An antibody Fv against a bacterial VRR-NUC domain-containing protein

The starting design is an antibody Fv whose heavy chain (HC) and light chain (LC) sit across helices, strands and loops of a bacterial VRR-NUC domain-containing protein. All structures and binding effects here are predicted by computation, and none is measured in a laboratory.

Target: MIESDFTRAVHKKIPATVRKWKINDNFFGGVSDAFYRRLDGVGSPTWVEYKYIKALPKRESTLIVPKLSAQQRVWLEEAEAAGEKAFVIVGYKSKGVVYALDELDGITCEEFQKRLQSYQQLADVITASVQM

Starting design: VH: EVQLVQSGAEVKKPGASVKVSCKASGFTFTLHNMHWVRQAPGQGLEWIGYIDPYKGEATYARKFQGRVTMTADTSTSTVYMELSSLRSEDTAVYYCARLKRKQGFTLAYWGQGTLVTVSS VL: DVQVTQSPSSLSASVGDRVTITCRSSQSLKSEEGIDKLSWYLHKPGKAPQLLIYEVSLRASGVPDRFSGSGSGTDFTLTISSLQPEDFATYYCQQQKSSYITFGQGTKVEIK

This is the structural model for those sequences.
């Protein structure tokens, strides 16, 4: 399984009442993340950067740090400063963990494993985020 | 606030080239593509293309392929559009424009326009 | 390339009239995510184009309620429910489905 397979699986669980864009086209600029909002355009949108890891660190205390480029990080920070929602989802197998922007220095492998969520749970986090 | 400030009006002869600048402020320059659109007198809006200022890569409408070159200078947050082999039908107001992500990634921020006149 | 064609090319109307402009695309503007990539612009001489409507029916910030958009796939409509003096301008539909932008030829709305 690769990052794109994981992202697609999460998107299949997002209801049609949420507009979603895969931003993987140079037309939109240097951002290759996903963008979500309500169909009616009301409220603030949500930005998600997806990452995928194939293996866990051996030590439970080792930090799992999402590998974002400087440009990806600036994009997410700019969005949050503008009052939008932004977070990172790190997939592992068929589950993933939601990182807030203040968690991007990493969380321990132990905490990562405790926070693993299913595709449906991840889709529910995204769906709820665009309602706020 | 997002601002796009373009260079001043130009008068050129057929066969010459013109280079129009667009200086950006109020946003992170390298995160946003810069688009160019023109309108000739009595004509509609016409999209020319865009440049990705981070990669330095441009995409051009088929009509302009081979005659247009876009460049970006990140040190001055300025994009340039150069149109060569000018003809009278290239007389137009040229706009730089940027997408607004909150409004469906549509062209919502516009420069003031630059009149280019091509006459003998 | 995706082409968009407007109708009519021009029209004459009075203040208070209901105005309808249509836009037809050569192919569906619906993205993989089910979003129609169709926008409407207003343009007056000497001014930059102004975004009115994006994603078929969503009003841009500051755009009055008299402007509405509808349609899907290949057929789209801009409606001005009660024309105001400031609405005499040229209107353009615009597509961006395929990472290229195409404008319609424009519809000039003139005072009768």
């Amino acid at each position: 399984m690769i990052e794109s397979d994981f992202t697609r699986a999460v998107h299949k669980k997002i209801p049609a009442t949420v507009r979603k864009w895969k931003i993987n086209d140079n037309f939109f600029g240097g951002v290759s993340d996903a963008f979500y909002r309500r169909l009616d355009g009301v409220g603030s949108p949500t930005w998600v950067e997806y990452k995928y890891i194939k293996a866990l660190p051996k030590r439970e205390s080792t930090l799992i740090v999402p590998k974002l480029s400087a440009q990806q990080r600036v994009w997410l920070e700019e969005a949050e400063a503008a009052g939008e929602k932004a977070f990172v989802i790190v997939g592992y197998k068929s589950k993933g963990v939601v990182y807030a922007l203040d968690e991007l220095d990493g969380i321990t492998c132990e905490e990562f494993q405790k926070r693993l969520q299913s595709y449906q749970q991840l889709a529910d986090v995204i769906t709820a985020s665009v309602q706020m | 606030e997002v601002q796009l400030v373009q260079s001043g009006a130009e008068v050129k002869k057929p066969g010459a080239s013109v280079k129009v600048s667009c200086k950006a402020s109020g946003f992170t320059f390298t995160l946003h593509n810069m688009h160019w659109v023109r309108q000739a007198p009595g004509q509609g809006l016409e999209w020319i293309g865009y440049i990705d200022p981070y990669k330095g890569e441009a995409t051009y409408a088929r009509k302009f392929q081979g005659r247009v070159t876009m460049t970006a200078d990140t040190s001055t947050s300025t994009v340039y559009m150069e149109l060569s082999s000018l003809r009278s039908e290239d007389t137009a107001v040229y706009y730089c424009a940027r997408l607004k992500r909150k409004q469906g990634f549509t062209l919502a921020y516009w420069g003031q326009g630059t009149l280019v006149t091509v006459s003998s | 390339d995706v082409q968009v064609t407007q109708s009519p090319s021009s029209l004459s109307a009075s203040v208070g009239d209901r105005v309808t402009i249509t836009c037809r695309s050569s192919q569906s503007l619906k993205s993989e995510e089910g979003i129609d990539k169709l926008s409407w612009y207003l343009h007056k001489p000497g001014k930059a184009p102004q975004l009115l409507i994006y994603e078929v029916s969503l009003r841009a910030s500051g755009v009055p309620d008299r402007f509405s958009g509808s349609g899907s796939g290949t057929d789209f409509t801009l409606t001005i429910s009660s024309l105001q003096p400031e609405d005499f301008a040229t209107y353009y539909c615009q597509q961006q489905k395929s990472s290229y932008i195409t404008f319609g030829q424009g519809t000039k709305v003139e005072i009768k």

Residues are numbered sequentially along each chain, and those without an HC or LC label belong to the target. HC His35, HC Tyr50, HC Leu99 and the third LC loop gather around the target's Phe27, while HC Phe105 lies against Ile23, Phe28, Phe35 and Trp47. The first HC loop meets the helix bearing Gln71, Val74, Trp75 and Glu78. The first two LC loops cover Arg19 and Trp21, with LC Glu55 forming salt bridges to Arg19 and Arg37. Each round tests a change against the current lead, the best design up to that point.

Round 1. LC Gly34, in the first LC loop, makes no lasting contact with the target. What is the likely effect of LC Gly34→Tyr?

Result: Likely a large loss in binding, so the starting design remains the lead. The variant cannot be placed on the target with confidence, which leaves no contacts to interpret. Glycine allows backbone shapes that other residues resist, and the loop may depend on one.

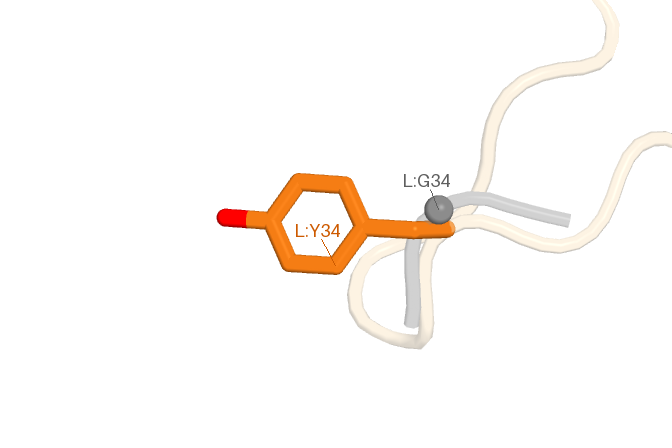
LC Gly34→Tyr, with the old residue gray and the new one orange; target residues, blue in close-ups, are too distant to appear here. Each close-up shows one of several predicted models, with close polar atoms joined by dashes; the description keeps to bonds found in a majority of the models.

Round 2. LC Lys37, in the same loop, rests against the target's Trp21. Does the LC Lys37→Met variant retain less predicted affinity than the current lead?

Result: No, it is predicted to hold more, and it becomes the lead. Methionine has no steady target contact in this model, although HC Asp52 gains a hydrogen bond to Asn26 elsewhere. The benefit may come from removing a positive charge near an arginine-bearing surface.

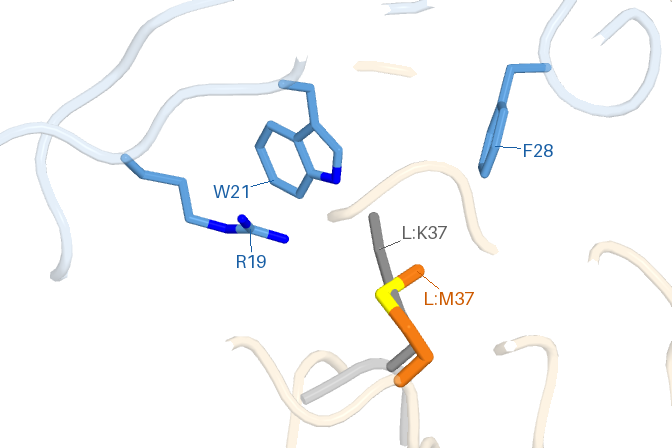
LC Lys37→Met beside the target's Arg19, Trp21 and Phe28.

Round 3. In the current lead, LC Glu33 only grazes Arg19, Lys20 and Lys22. Can you tell whether LC Glu33→Asp improves affinity?

Result: Predicted affinity is steady, and the lead keeps glutamate. Aspartate brushes Lys20, Trp21 and Lys22 just as lightly. With the charge preserved and no firm contact at stake, shortening the side chain probably matters little.

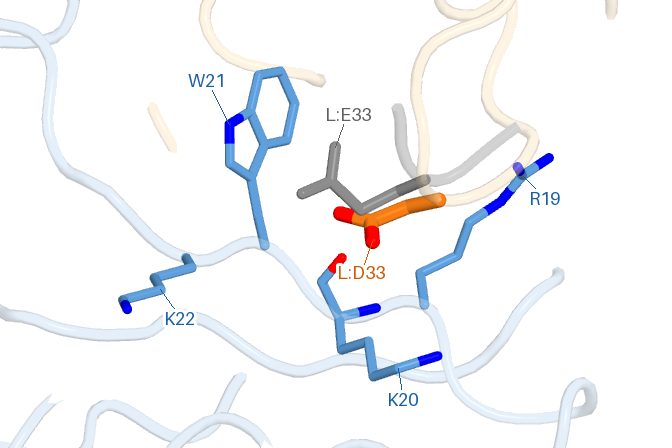
LC Glu33→Asp with the target's Arg19, Lys20, Trp21 and Lys22.

Round 4. HC Leu31, in the first HC loop, lies against Gln71, Val74 and Trp75. For binding, is HC Leu31→Tyr an upgrade or a downgrade?

Result: A predicted downgrade, so leucine stays. Tyrosine keeps Gln71 and Val74 but loses Trp75, and the hydrogen bond from HC Asp52 to Asn26 disappears. A large, flat ring may fit this helix less comfortably than a compact, branched side chain.

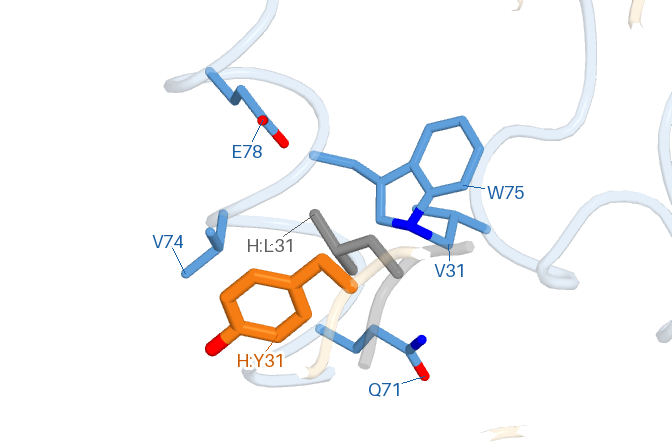
HC Leu31→Tyr among the target's Val31, Gln71, Val74, Trp75 and Glu78.

Round 5. LC Ser31, in the first LC loop, has no consistent partner on the target. Would the LC Ser31→Asp variant be a stronger or a weaker candidate for binding?

Result: Stronger, by prediction, and the change is carried forward. Aspartate forms a salt bridge with Arg19, and LC Glu33 gains one with Lys20. Added negative charge appears to complement this positively charged strand.

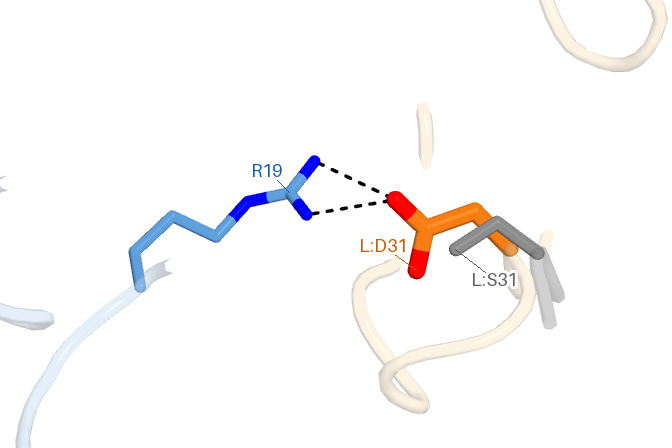
LC Ser31→Asp and the target's Arg19.

Round 6. HC His32, in the first HC loop, leans on Trp75 and hydrogen-bonds to Glu78. Suppose HC His32→Tyr were present. Would the Fv become a poorer binder?

Result: Yes, it is modelled as poorer, and histidine stays. Tyrosine still meets Trp75 but makes no bond to Glu78, and the backbone of HC Thr28 also lets go of that residue. The longer side chain may shift how the loop sits on the helix.

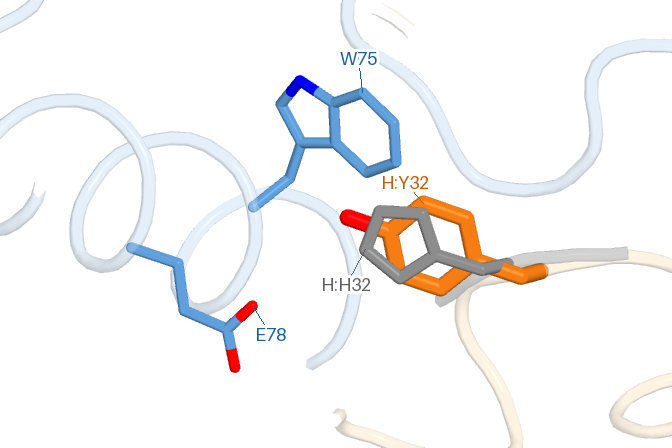
HC His32→Tyr beside the target's Trp75 and Glu78.

Round 7. LC Gln96, in the third LC loop, touches Phe27. What is the likely effect of LC Gln96→Trp?

Result: Likely a loss in binding, and the lead stands. Tryptophan reaches Trp21, Phe27 and Phe28, while HC Arg101 picks up Ala79. These added contacts do not explain the loss, though crowding at an already occupied site is one possibility.

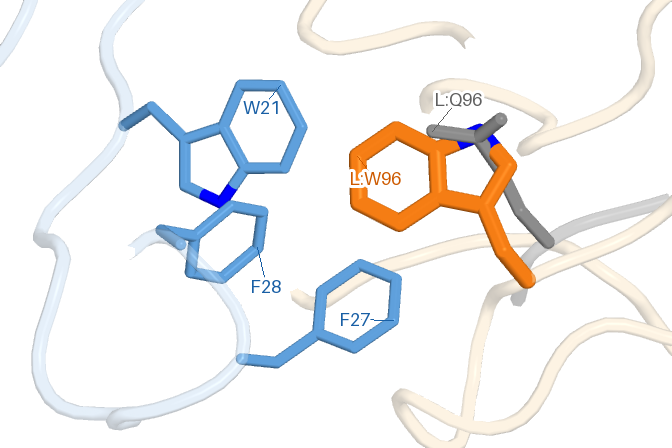
LC Gln96→Trp with the target's Trp21, Phe27 and Phe28.

Round 8. HC Arg101, in the third HC loop, lies along Trp47 and Trp75 and, in the current lead, forms a salt bridge with Glu78. Does the HC Arg101→Trp variant retain less predicted affinity?

Result: No, it is expected to retain about the same, and the change is not kept. Tryptophan contacts Phe35, Pro45, Trp47, Trp75 and Glu84, and HC Lys102 gains a salt bridge to Glu84. However, Glu78 loses its salt bridge and its hydrogen bonds with HC His32 and the HC Thr28 backbone, and HC Leu31 leaves Val74. The gains and losses plausibly cancel.

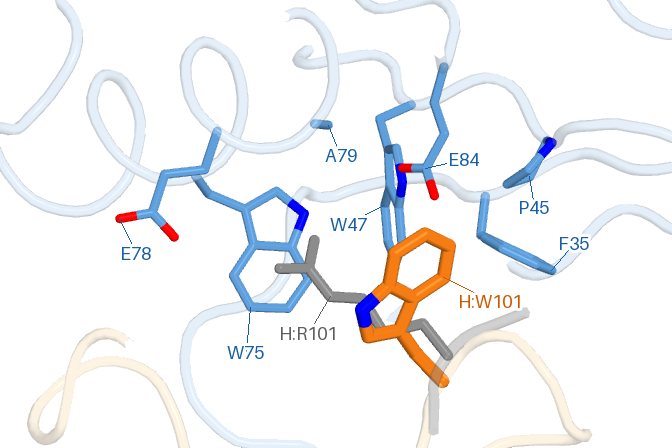
HC Arg101→Trp among the target's Phe35, Pro45, Trp47, Trp75, Glu78 and Glu84.

Round 9. Next along that loop, HC Lys102 rests on Pro45 and Glu84. Does HC Lys102→Ser improve affinity for the target?

Result: No, computed affinity is steady, and lysine stays. Serine keeps the contact with Pro45 and gives up Glu84. This suggests that neither length nor positive charge contributes much here.

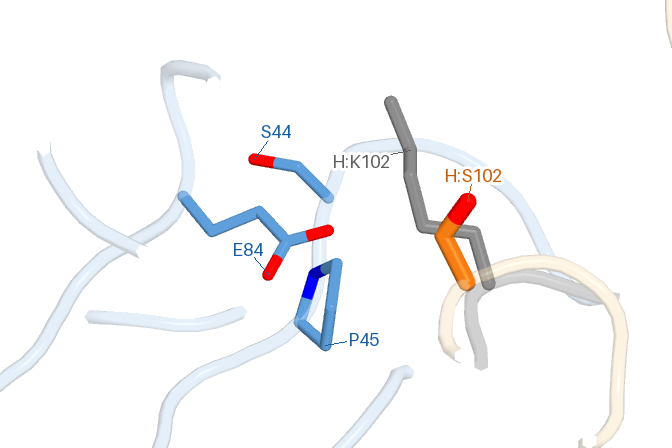
HC Lys102→Ser near the target's Ser44, Pro45 and Glu84.

Round 10. LC Glu33 now lies against Lys20 and forms a salt bridge with it. Is LC Glu33→Asn an upgrade or a downgrade for binding?

Result: A downgrade in the prediction, so glutamate remains. Asparagine only skims Lys20 and Trp21, and HC His32 loses its hydrogen bond to Glu78. Since aspartate is tolerated in round 3, albeit in an earlier lead, the missing negative charge is the likely cause.

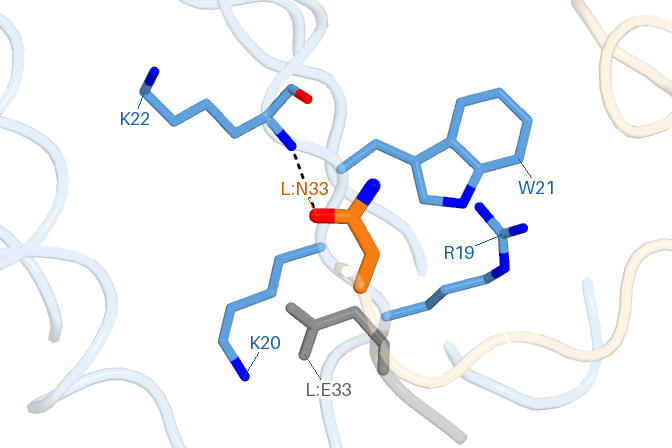
LC Glu33→Asn with the target's Arg19, Lys20, Trp21 and Lys22.

Round 11. LC Tyr54, a framework residue, makes only glancing contact with Arg37 and Gly41. Would LC Tyr54→Leu give a stronger or a weaker candidate?

Result: Weaker, the prediction suggests, and tyrosine stays. Leucine has no steady target contact, LC Leu58 loses Asp40, and HC His32 loses its bond to Glu78. Meanwhile, HC Arg101 reaches Ala79, HC Phe105 reaches Val31, and the HC Gln103 backbone bonds to Arg37. Such scattered shifts suggest that the tyrosine helps position the binding loops.

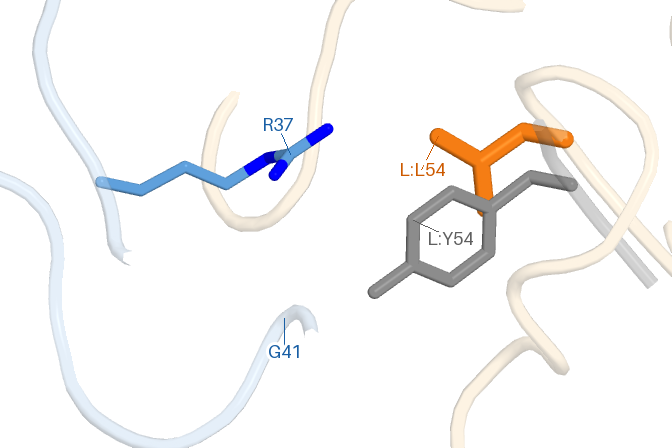
LC Tyr54→Leu near the target's Arg37 and Gly41.

Round 12. HC Thr28, in the first HC loop, hydrogen-bonds to Glu78 through its backbone and side chain. Suppose HC Thr28→Asn were present. Would binding become poorer?

Result: No, it is predicted to be about as good as before, and the lead is unchanged. Asparagine merely brushes Val74 and Glu78. The lost hydrogen bonds may be worth little because water can satisfy the same groups.

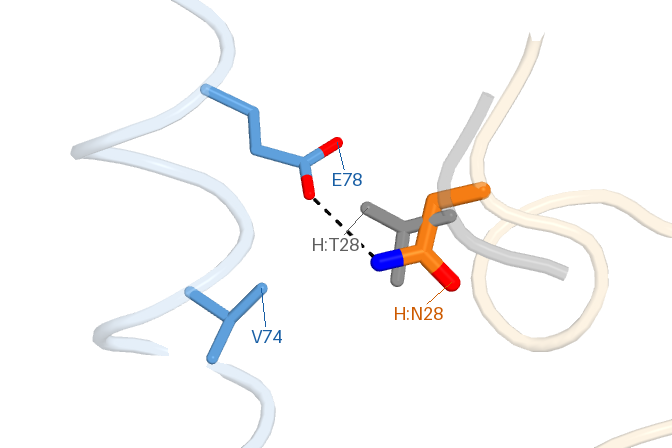
HC Thr28→Asn beside the target's Val74 and Glu78.

Round 13. HC Tyr54, in the second HC loop, sits against Gln71. What is the likely effect of HC Tyr54→Gly?

Result: Likely no real change in binding, and the lead keeps tyrosine. Glycine makes no lasting contact, while HC Arg101 gains one with Ala79. The ring's contact with Gln71 appears dispensable.

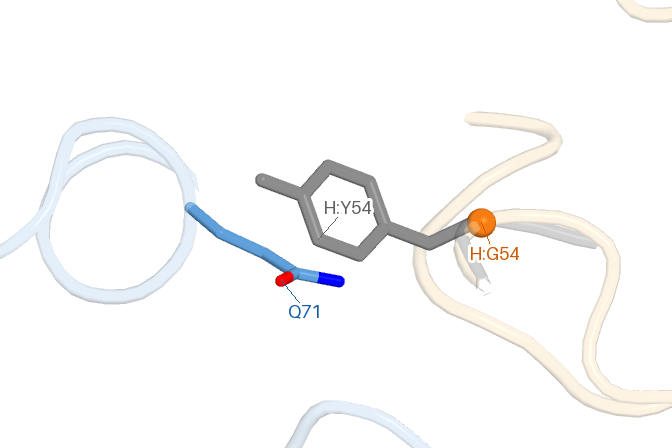
HC Tyr54→Gly and the target's Gln71.

Round 14. HC Arg101 still lies along Trp47 and Trp75 and pairs with Glu78. Does the HC Arg101→Pro variant retain less predicted affinity than the current lead?

Result: No, it is computed to hold more, and it becomes the lead. Proline keeps Trp47 and Trp75, although Glu78 loses the salt bridge and its bonds with HC His32 and the HC Thr28 backbone. Tryptophan gives up the same bonds in round 8 and only breaks even. Proline's advantage may therefore lie in stiffening the loop while offering a compact nonpolar surface.

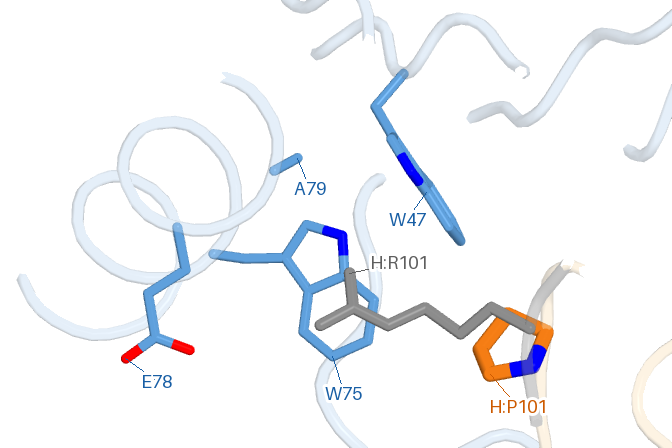
HC Arg101→Pro among the target's Trp47, Trp75, Glu78 and Ala79.

Round 15. HC Leu31 now touches Gln71 and Trp75, and its backbone hydrogen-bonds to that of Gly30. Is HC Leu31→Trp an upgrade or a downgrade for binding?

Result: A modelled downgrade, so leucine stays. Tryptophan preserves these contacts and adds Val74, but HC Pro101 trades Trp75 for Phe35. As with tyrosine in round 4, a bulky ring here seems to disturb the packing around Trp75.

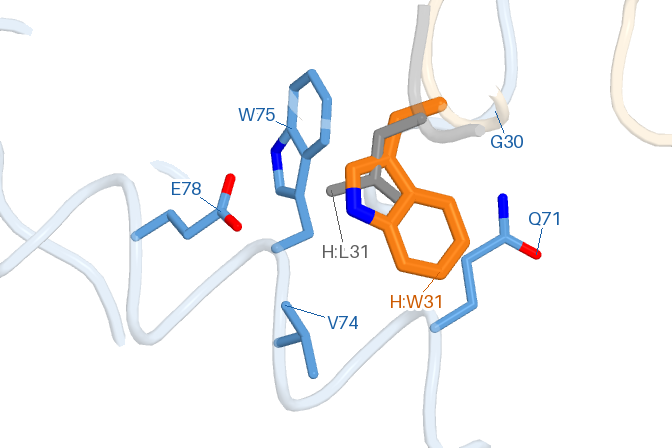
HC Leu31→Trp with the target's Gly30, Gln71, Val74, Trp75 and Glu78.

Round 16. LC Ile35, in the first LC loop, rests against Arg19. Would the LC Ile35→Phe variant be a stronger or a weaker candidate?

Result: Neither; predicted binding is about equivalent, and isoleucine stays. Phenylalanine keeps Arg19 and reaches Leu39, while LC Gln96 regains contact with Phe27. The extra contacts bring no evident benefit, perhaps because isoleucine already covers enough of this surface.

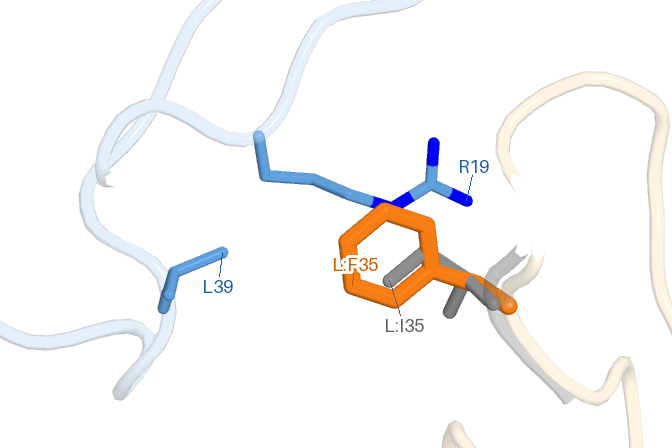
LC Ile35→Phe beside the target's Arg19 and Leu39.

The best design of the series carries LC Lys37→Met + LC Ser31→Asp + HC Arg101→Pro. It is predicted to bind far better than the starting design, and its interface is modelled with confidence.

Final design: VH: EVQLVQSGAEVKKPGASVKVSCKASGFTFTLHNMHWVRQAPGQGLEWIGYIDPYKGEATYARKFQGRVTMTADTSTSTVYMELSSLRSEDTAVYYCARLKPKQGFTLAYWGQGTLVTVSS VL: DVQVTQSPSSLSASVGDRVTITCRSSQSLKDEEGIDMLSWYLHKPGKAPQLLIYEVSLRASGVPDRFSGSGSGTDFTLTISSLQPEDFATYYCQQQKSSYITFGQGTKVEIK

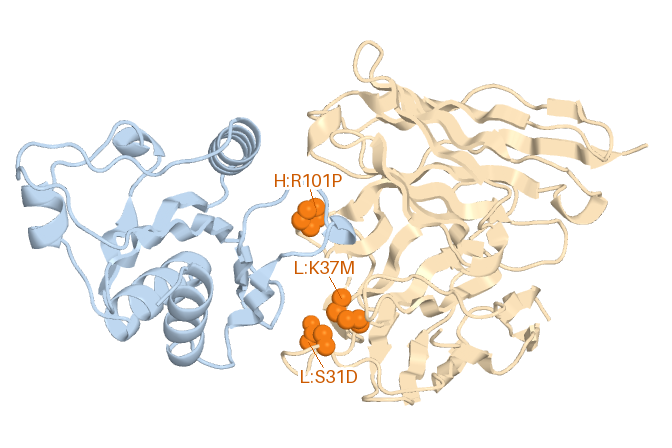
The whole final complex, with the target pale blue, the binder pale orange and the side chains that differ from the start as orange spheres.

The predictions favor a binder that covers the target's aromatic surface and brings negative charge to its basic strands. In the final model, HC His35, HC Tyr50, HC Leu99, LC Ser99 and LC Ile101 surround Phe27, while HC Asn33 and HC Asp52 hydrogen-bond to Asn26. HC Phe105 lies against Trp21, Ile23, Phe28, Phe35 and Trp47. These binder positions appear to carry the core of the interface, although no round varies them.

Along the basic strands, the favored side chains are acidic: LC Asp31 for Arg19 and LC Glu33 for Lys20, alongside the unvaried LC Glu55 for Arg19 and Arg37. Neutral LC Met37, which touches Trp21 in the final model, is preferred to lysine. Around Trp47 and Trp75, the predictions favor modestly sized residues: HC Pro101, HC Leu31 and HC His32. HC positions 28, 54 and 102 and LC position 35 tolerate the replacements tried.

The predictions argue against larger aromatic rings at HC positions 31 and 32 or LC position 96, even where they add contacts, and against neutralizing LC Glu33. They also favor keeping LC Gly34 and LC Tyr54, which have little or no contact with the target but may hold the binding loops in shape.